Researcher: The target is a NadR/Ttd14 AAA domain-containing protein from Alphaproteobacteria. Its site combines helices and neighboring loops, with hydrophobic side chains among acidic ones.

Target sequence: MRIAVTGTHGSGKTTLQEDFVDQHQAYEVVQEPYWELAQQGVMFAQQPSIDDFMEQLNHNLQSILSAEHEQDIIFDRCPLDFIAYLEVLSEREGAQWEPSGQLLVRIEKALAALDLIIFLPLSTPDEITAQIEEVELRHQTDERLKQIIRDDTLGMLELLPRLVELSGSRNQRTAALSKLIL

Starting 64-residue minibinder: SRTLTGAQQAELEELVAHIMSRFSAKVSEEKLEAAYQKAKKEMLEQGLDFPVFSKRHRELLRAN

Folding the sequences together gives this model.
């Protein structure tokens, strides 16, 4: 299957992907756009920025769309992640994120090219206590993802065959994902 | 009243064509056009926002 995991930073996406690939070795992980772009020499601002998240969104769209004929892939993040970050960050700057119509078409095509989207919301109470940068952004993005996913604020999610929220322990999440691909 | 730039109109038309292609087997040409014009009018009255337009256009196409 072609799978993507969406969630704010520090939601457990990397752990789920590593545990899943350890049990399903045919699967390859596509790293989140931040690290792939950094490996290409892209320099990001010290503070979260709209331009940097737009570059990451465009990279993510290209990665998903160019892999449309491949199988056994798990993407770290999907377009929903970047929409949530961009909306939150735009509001912080007193603006509204204003995507083009062409960008919305590309977003929907990329989402439709996935077989399964996994959402990892933050738990209540949030049990991840390691030092996490941008704590307020982390929580605001989680709440925005919940709005986008649970309330279908984009109007696009009816076209997606499967979007599943996972919760519980590390092992419960991995077991649940393994069942969803069968 | 508000108007779109030529570039904004071209982007709206691309988005509309995409949305209409998803519904064209279920909805008459008359309903496709009426839903587009209504959603466009609402978008222009409320300010340009393609995500809001897209969601509203789909809602109107799903309504019977």
């Amino acid at each position: 299957m072609r799978i993507a995991v969406t969630g704010t930073h520090g939601s457990g996406k990397t752990t789920l992907q590593e545990d899943f690939v350890d049990q399903h070795q045919a699967y390859e992980v596509v790293q989140e756009p931040y690290w792939e772009l950094a490996q290409q020499g892209v320099m990001f601002a010290q503070q979260p920025s709209i331009d940097d998240f737009m570059e990451q969104l465009n990279h993510n769209l290209q990665s998903i769309l160019s892999a449309e004929h491949e199988q056994d892939i798990i993407f770290d993040r999907c377009p929903l992640d970047f929409i949530a970050y961009l909306e939150v960050l735009s509001e912080r700057e007193g603006a509204q994120w204003e995507p083009s119509g062409q960008l919305l078409v590309r977003i929907e095509k990329a989402l439709a090219a996935l077989d399964l989207i996994i959402f990892l919301p933050l738990s209540t109470p949030d049990e991840i206590t390691a030092q996490i940068e941008e704590v307020e952004l982390r929580h605001q993005t989680d709440e925005r993802l919940k709005q986008i996913i649970r309330d279908d604020t984009l109007g696009m999610l009816e076209l997606l065959p499967r979007l599943v929220e996972l919760s519980g322990s590390r092992n419960q999440r991995t077991a649940a994902l393994s069942k969803l691909i069968l | 009243s508000r108007t779109l730039t030529g570039a904004q109109q071209a982007e709206l038309e691309e988005l509309v064509a995409h949305i209409m292609s998803r519904f064209s087997a279920k909805v008459s040409e008359e309903k496709l056009e009426a839903a587009y014009q209504k959603a466009k009018k609402e978008m222009l009255e409320q300010g340009l926002d393609f995500p809001v337009f897209s969601k509203r256009h789909r809602e109107l196409l799903r309504a019977n």

How do they fit together?

Modeller: Every structure and binding outcome here is computed rather than measured. The binder's first and third helices lie against the target helix running from Gly101 to Ala112, the loop before it, and the stretch from Asp151 to Leu159. Each candidate is compared with the parent, meaning the best design so far.

Researcher: What does p.Glu14Ser/p.Leu15Trp/p.Lys55His/p.Arg58Gln do to the binder?

Modeller: It is strongly disfavored by the calculation, which finds no reliable pose. In the parent, Glu14 touches target Gln102, Leu15 sits against target Leu104 and Val105, Lys55 hydrogen-bonds to target Asp152's backbone, and Arg58 pairs with target Glu108. Disturbing any of these could be responsible.

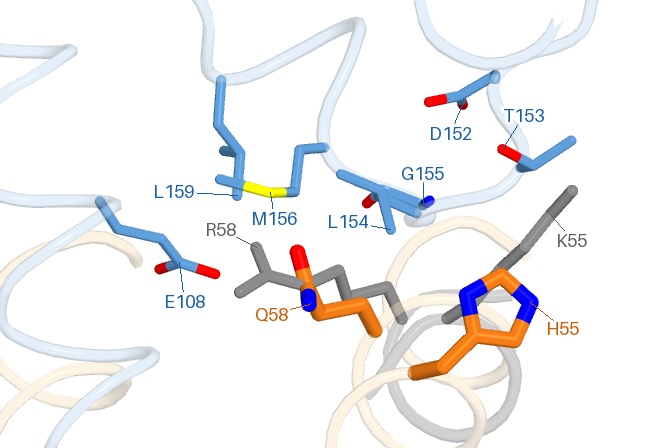
Edits p.Lys55His/p.Arg58Gln, with old side chains in gray, new ones in orange, and target residues including Glu108 and Asp152 in blue. Here and below, any dashes link polar atoms that lie close in one sampled model; the description keeps to bonds found in a majority of the models.

Researcher: And p.Glu11Tyr/p.Arg22Leu/p.Asp49Tyr/p.Arg58Tyr?

Modeller: That is predicted to be highly deleterious. Four charged interface residues lose their charge, ruling out Arg58's salt bridge to target Glu108. With no dependable placement for the binder, the individual effects remain unclear.

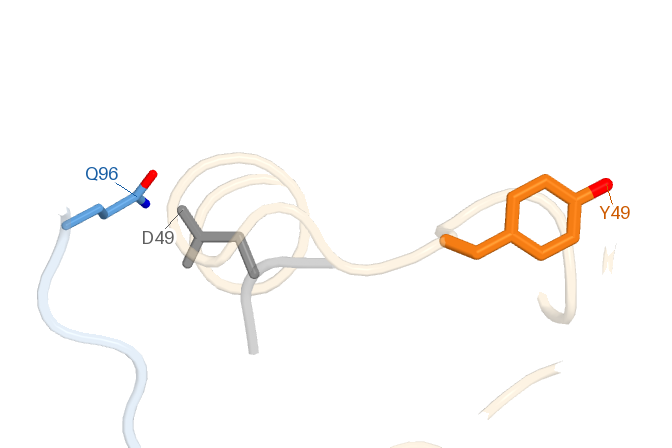
Edit p.Asp49Tyr near target Gln96, overlaid on the parent's pose.

Researcher: What about p.Arg22Asp alone?

Modeller: It is predicted to weaken binding greatly, leaving the pose uncertain. Binder Arg22 rests against target Leu159. Aspartate probably lacks that reach, and it brings negative charge toward target Glu108.

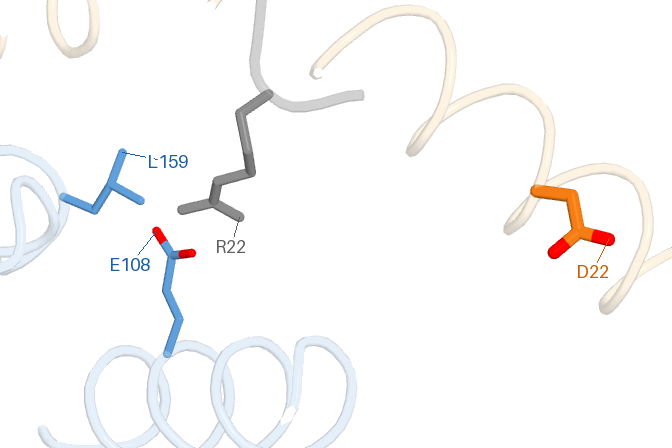
Edit p.Arg22Asp near target Glu108 and Leu159, overlaid on the parent's pose.

Researcher: How does p.Glu11Asp fare?

Modeller: It is strongly favored by the calculation and becomes the parent. Binder Glu11 touches target Ser100 and hydrogen-bonds to the backbone of Gly101. Asp11 keeps these contacts, packs against Gly101 and also bonds to target Gln102's backbone. The first turn of a helix exposes backbone NH groups, and the shorter side chain seems to position its carboxylate better to cap them.

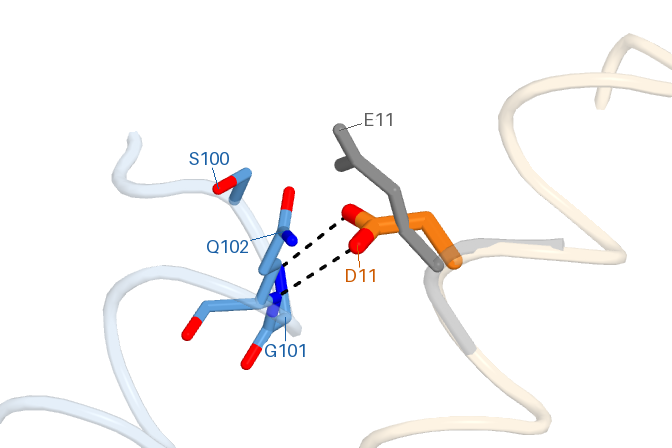
Edit p.Glu11Asp beside target Ser100, Gly101 and Gln102.

Researcher: And p.Pro51Ala, in the third helix?

Modeller: This edit is predicted to be beneficial and is carried forward. Proline touches target Pro99 and Leu104, while alanine keeps only Leu104. Binder Asp49 gains contact with target Glu98, and binder Phe50 loses contact with target Gly101. These shifts do not clearly explain the gain, though removing the rigid ring may let the helix settle differently.

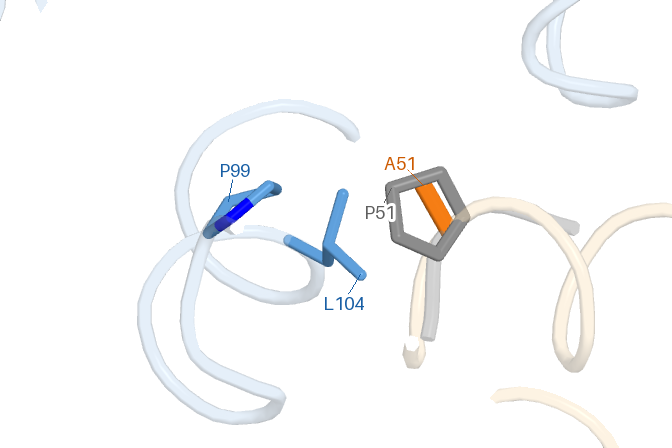
Edit p.Pro51Ala beside target Pro99 and Leu104.

Researcher: What happens with p.Phe23Tyr/p.Lys26Arg/p.Leu61Ile/p.Arg62Leu?

Modeller: The combination is predicted to strengthen binding, and all four edits enter the parent. Target Glu158 changes partners: Arg26 forms a salt bridge that Lys26 does not, while Leu62 only grazes it, giving up Arg62's bridge and its hydrogen bond to target Gly155. Tyr23 lies against target Leu159 as phenylalanine does, and position 61 still makes no lasting contact. No single edit can take the credit.

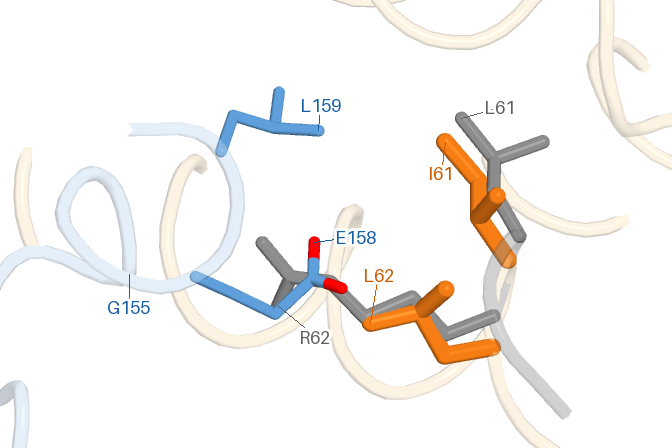
Edits p.Leu61Ile/p.Arg62Leu with target Gly155, Glu158 and Leu159.

Researcher: How about p.Asp11Ser/p.Asp49Tyr/p.Lys55Arg/p.Arg58Pro?

Modeller: This candidate is predicted to be very harmful and has no trustworthy pose. It removes the binder's capping carboxylate and Arg58's bridge to target Glu108, and proline may distort the third helix. The edits at 49 and 55 could contribute too.

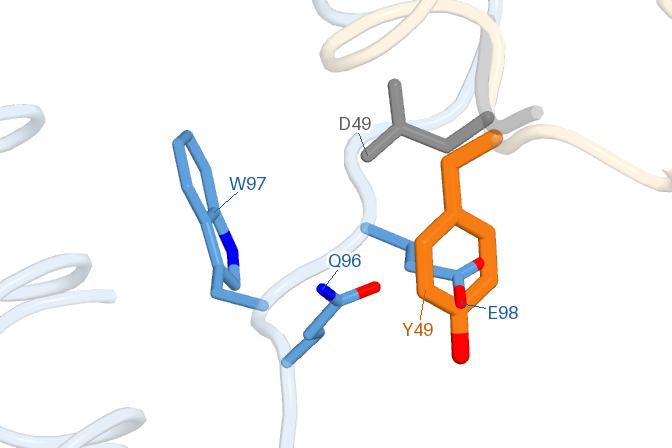
Edit p.Asp49Tyr near target Gln96, Trp97 and Glu98, overlaid on the parent's pose.

Researcher: What does p.Arg26Asn do?

Modeller: It is predicted to weaken binding. Short, uncharged asparagine loses the salt bridge to target Glu158 and finds no steady replacement, while binder Asp49 slips off target Glu98. This suggests that Arg26's reach and charge are useful.

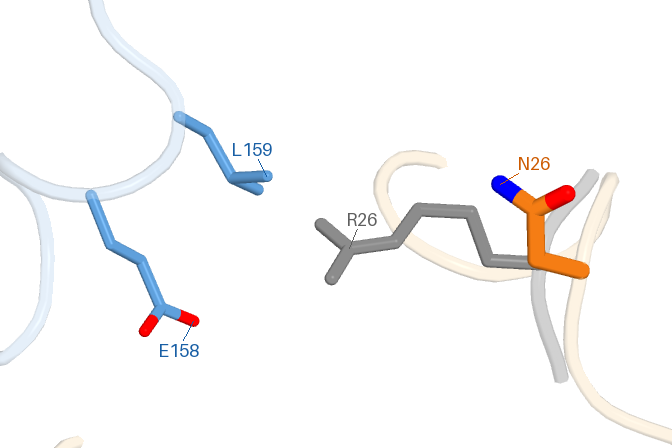
Edit p.Arg26Asn with target Glu158 and Leu159.

Researcher: And p.His18Phe, in the first helix?

Modeller: The calculation strongly disfavors it. Both rings lie against target Val105, Glu108 and Lys109, but only histidine hydrogen-bonds to Glu108. Since the packing partners stay the same, the likely cost is covering a carboxylate with a ring that offers it no hydrogen bond.

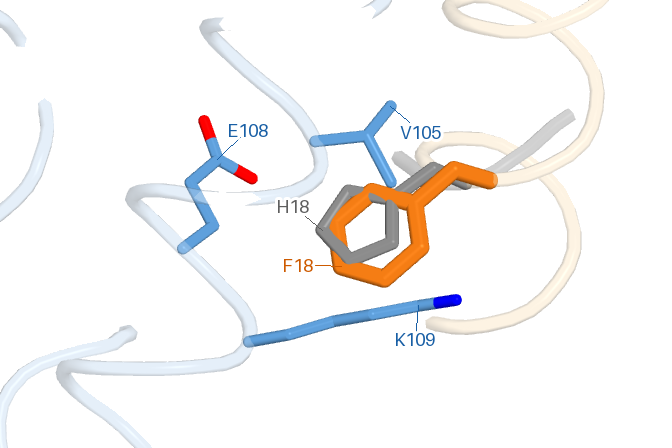
Edit p.His18Phe beside target Val105, Glu108 and Lys109.

Researcher: What about p.Asp11Glu/p.Arg22Leu/p.Asp49Glu/p.Lys55Met?

Modeller: It is predicted to be severely deleterious, and no convincing pose emerges. Position 11 returns to the less favored glutamate. Leucine cannot make the salt bridge that Arg22 now has with target Glu108, nor can methionine donate Lys55's hydrogen bond to the target backbone. Several losses may add up.

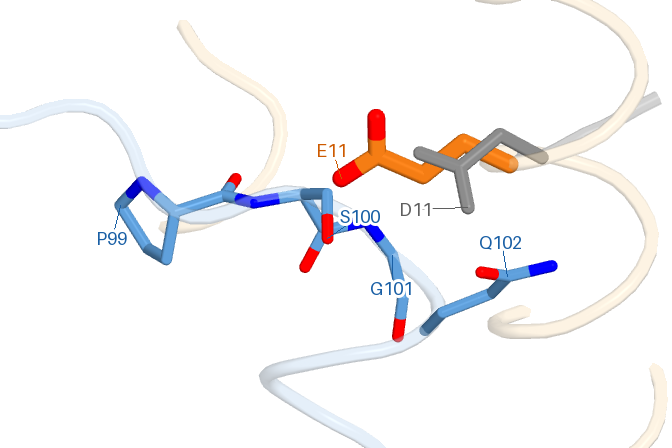
Edit p.Asp11Glu near target Ser100, Gly101 and Gln102, overlaid on the parent's pose.

Researcher: How does p.Phe50Met compare?

Modeller: It is predicted to be neutral, so the parent stays. Phenylalanine only brushes target Pro99, Ser100, Gly101 and Leu104. Methionine settles against Ser100 and Gly101, and binder Arg22 gains a hydrogen bond to target Leu159's backbone, yet these contacts bring no evident advantage.

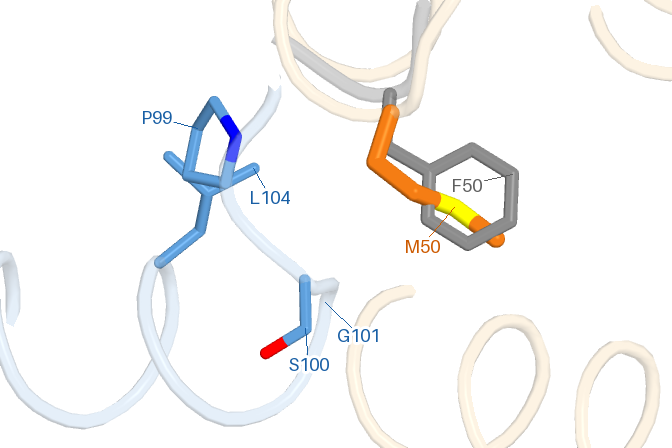
Edit p.Phe50Met with target Pro99, Ser100, Gly101 and Leu104.

Researcher: And p.Leu15Met?

Modeller: That edit is predicted to be harmless, with no gain, and is not kept. Methionine covers the same target patch as leucine: Gly101, Leu104 and Val105. Other contacts shift, with binder Glu14 losing target Gln102 and binder Arg22 bonding to target Leu159's backbone. The patch apparently accepts either medium-sized hydrophobic side chain.

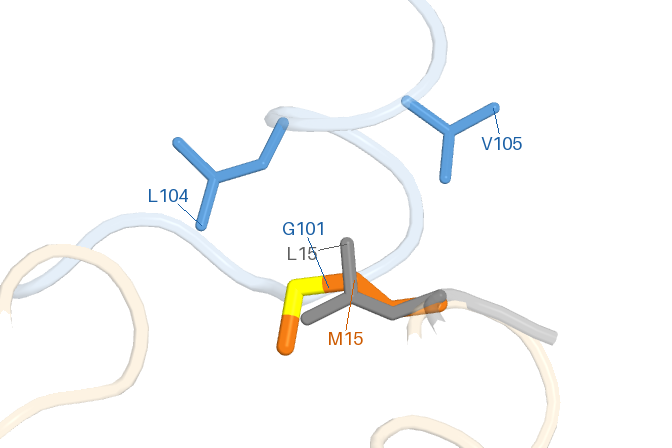
Edit p.Leu15Met beside target Gly101, Leu104 and Val105.

Researcher: What comes of p.Leu15Phe/p.His18Arg/p.Arg22Tyr/p.Ser54Asp?

Modeller: Binding is predicted to weaken sharply, and the binder cannot be placed with confidence. His18 and Arg22, both partners of target Glu108, are replaced together. Phe15 might crowd the hydrophobic patch, and Asp54 adds a charge where serine skims target Leu154. These possible causes cannot be separated.

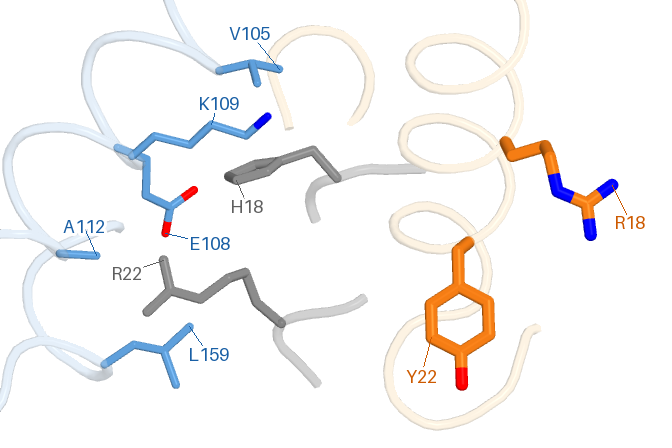
Edits p.His18Arg/p.Arg22Tyr near target Val105, Glu108, Lys109 and Leu159, overlaid on the parent's pose.

Researcher: What about p.Phe50Ile?

Modeller: The calculation neither favors nor disfavors it, and Phe50 stays. Like methionine, isoleucine replaces the ring's glancing contacts with packing against target Ser100 and Gly101. This position seems tolerant of different hydrophobic shapes.

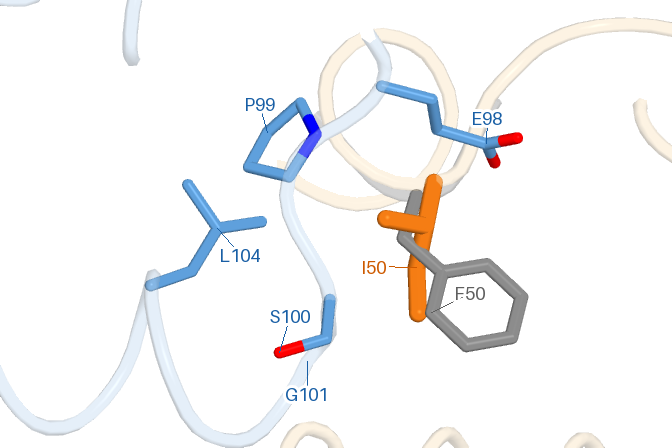
Edit p.Phe50Ile with target Pro99, Ser100, Gly101 and Leu104.

Researcher: How does p.Lys55Glu fare?

Modeller: It is predicted to be very harmful, with no reliable pose. Binder Lys55 lies against target Leu154 and hydrogen-bonds to Asp152's backbone. Glutamate cannot donate that bond and is probably repelled by target Asp151 and Asp152.

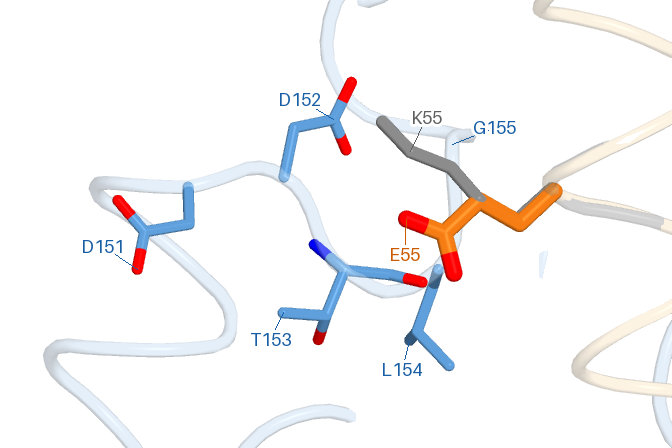
Edit p.Lys55Glu near target Asp151, Asp152 and Leu154, overlaid on the parent's pose.

Researcher: And p.Lys55His?

Modeller: It too is strongly disfavored by the calculation. Histidine touches target Leu154 and Gly155 but misses the backbone bond to Asp152, and binder Glu14 loses target Gln102. Avoiding a negative charge thus seems insufficient: this loop probably suits lysine's long reach and positively charged donor.

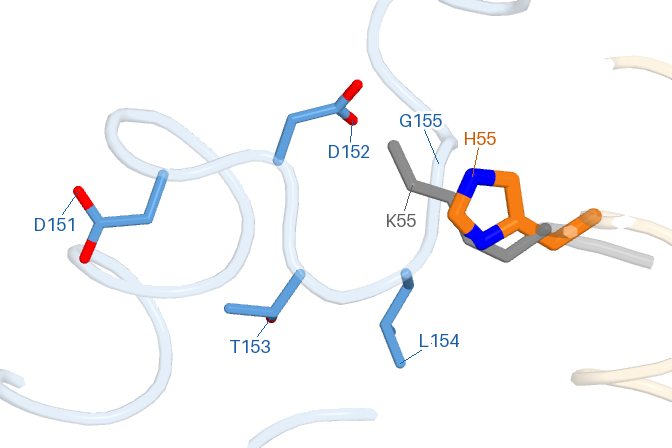
Edit p.Lys55His beside target Asp152, Leu154 and Gly155.

Researcher: Which candidate ranks best overall?

Modeller: The one carrying p.Glu11Asp/p.Phe23Tyr/p.Lys26Arg/p.Pro51Ala/p.Leu61Ile/p.Arg62Leu, which the calculation strongly favors over the start.

Its sequence: SRTLTGAQQADLEELVAHIMSRYSARVSEEKLEAAYQKAKKEMLEQGLDFAVFSKRHRELILAN

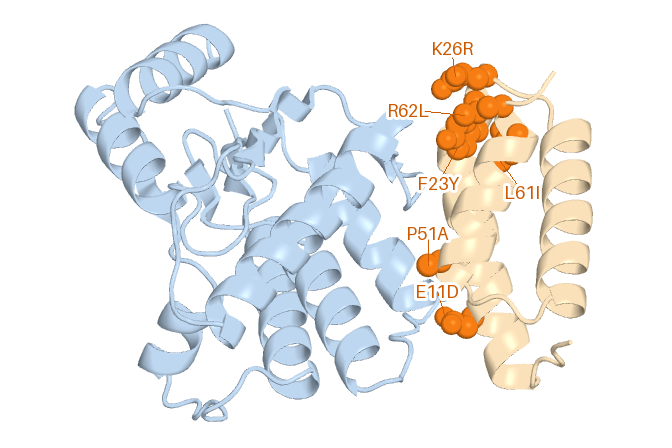
The final complex, with the target in pale blue, the binder in pale orange, and side chains that differ from the start as orange spheres.

Researcher: So what does this target want from a binder?

Modeller: The predictions favor well-placed polar groups around a hydrophobic patch. Single edits support a short carboxylate at binder position 11 for the backbone of target Gly101 and Gln102, a hydrogen-bonding histidine at 18 for target Glu108, and lysine at 55 for the loop around target Asp152. They also support long, positive arginines at 22 and 26, facing target Glu108 and Glu158 respectively. Binder Arg58 bridges to Glu108 as well, but it changes only alongside other edits, so its importance is less certain.

Leucine or methionine suits binder position 15, over target Leu104 and Val105. Alanine is favored over proline at 51, while 50 accepts phenylalanine, methionine or isoleucine. The predictions argue against acidic residues at 22 or 55, a longer acid at 11, and replacements at 18 or 55 that keep the packing but give up the hydrogen bond.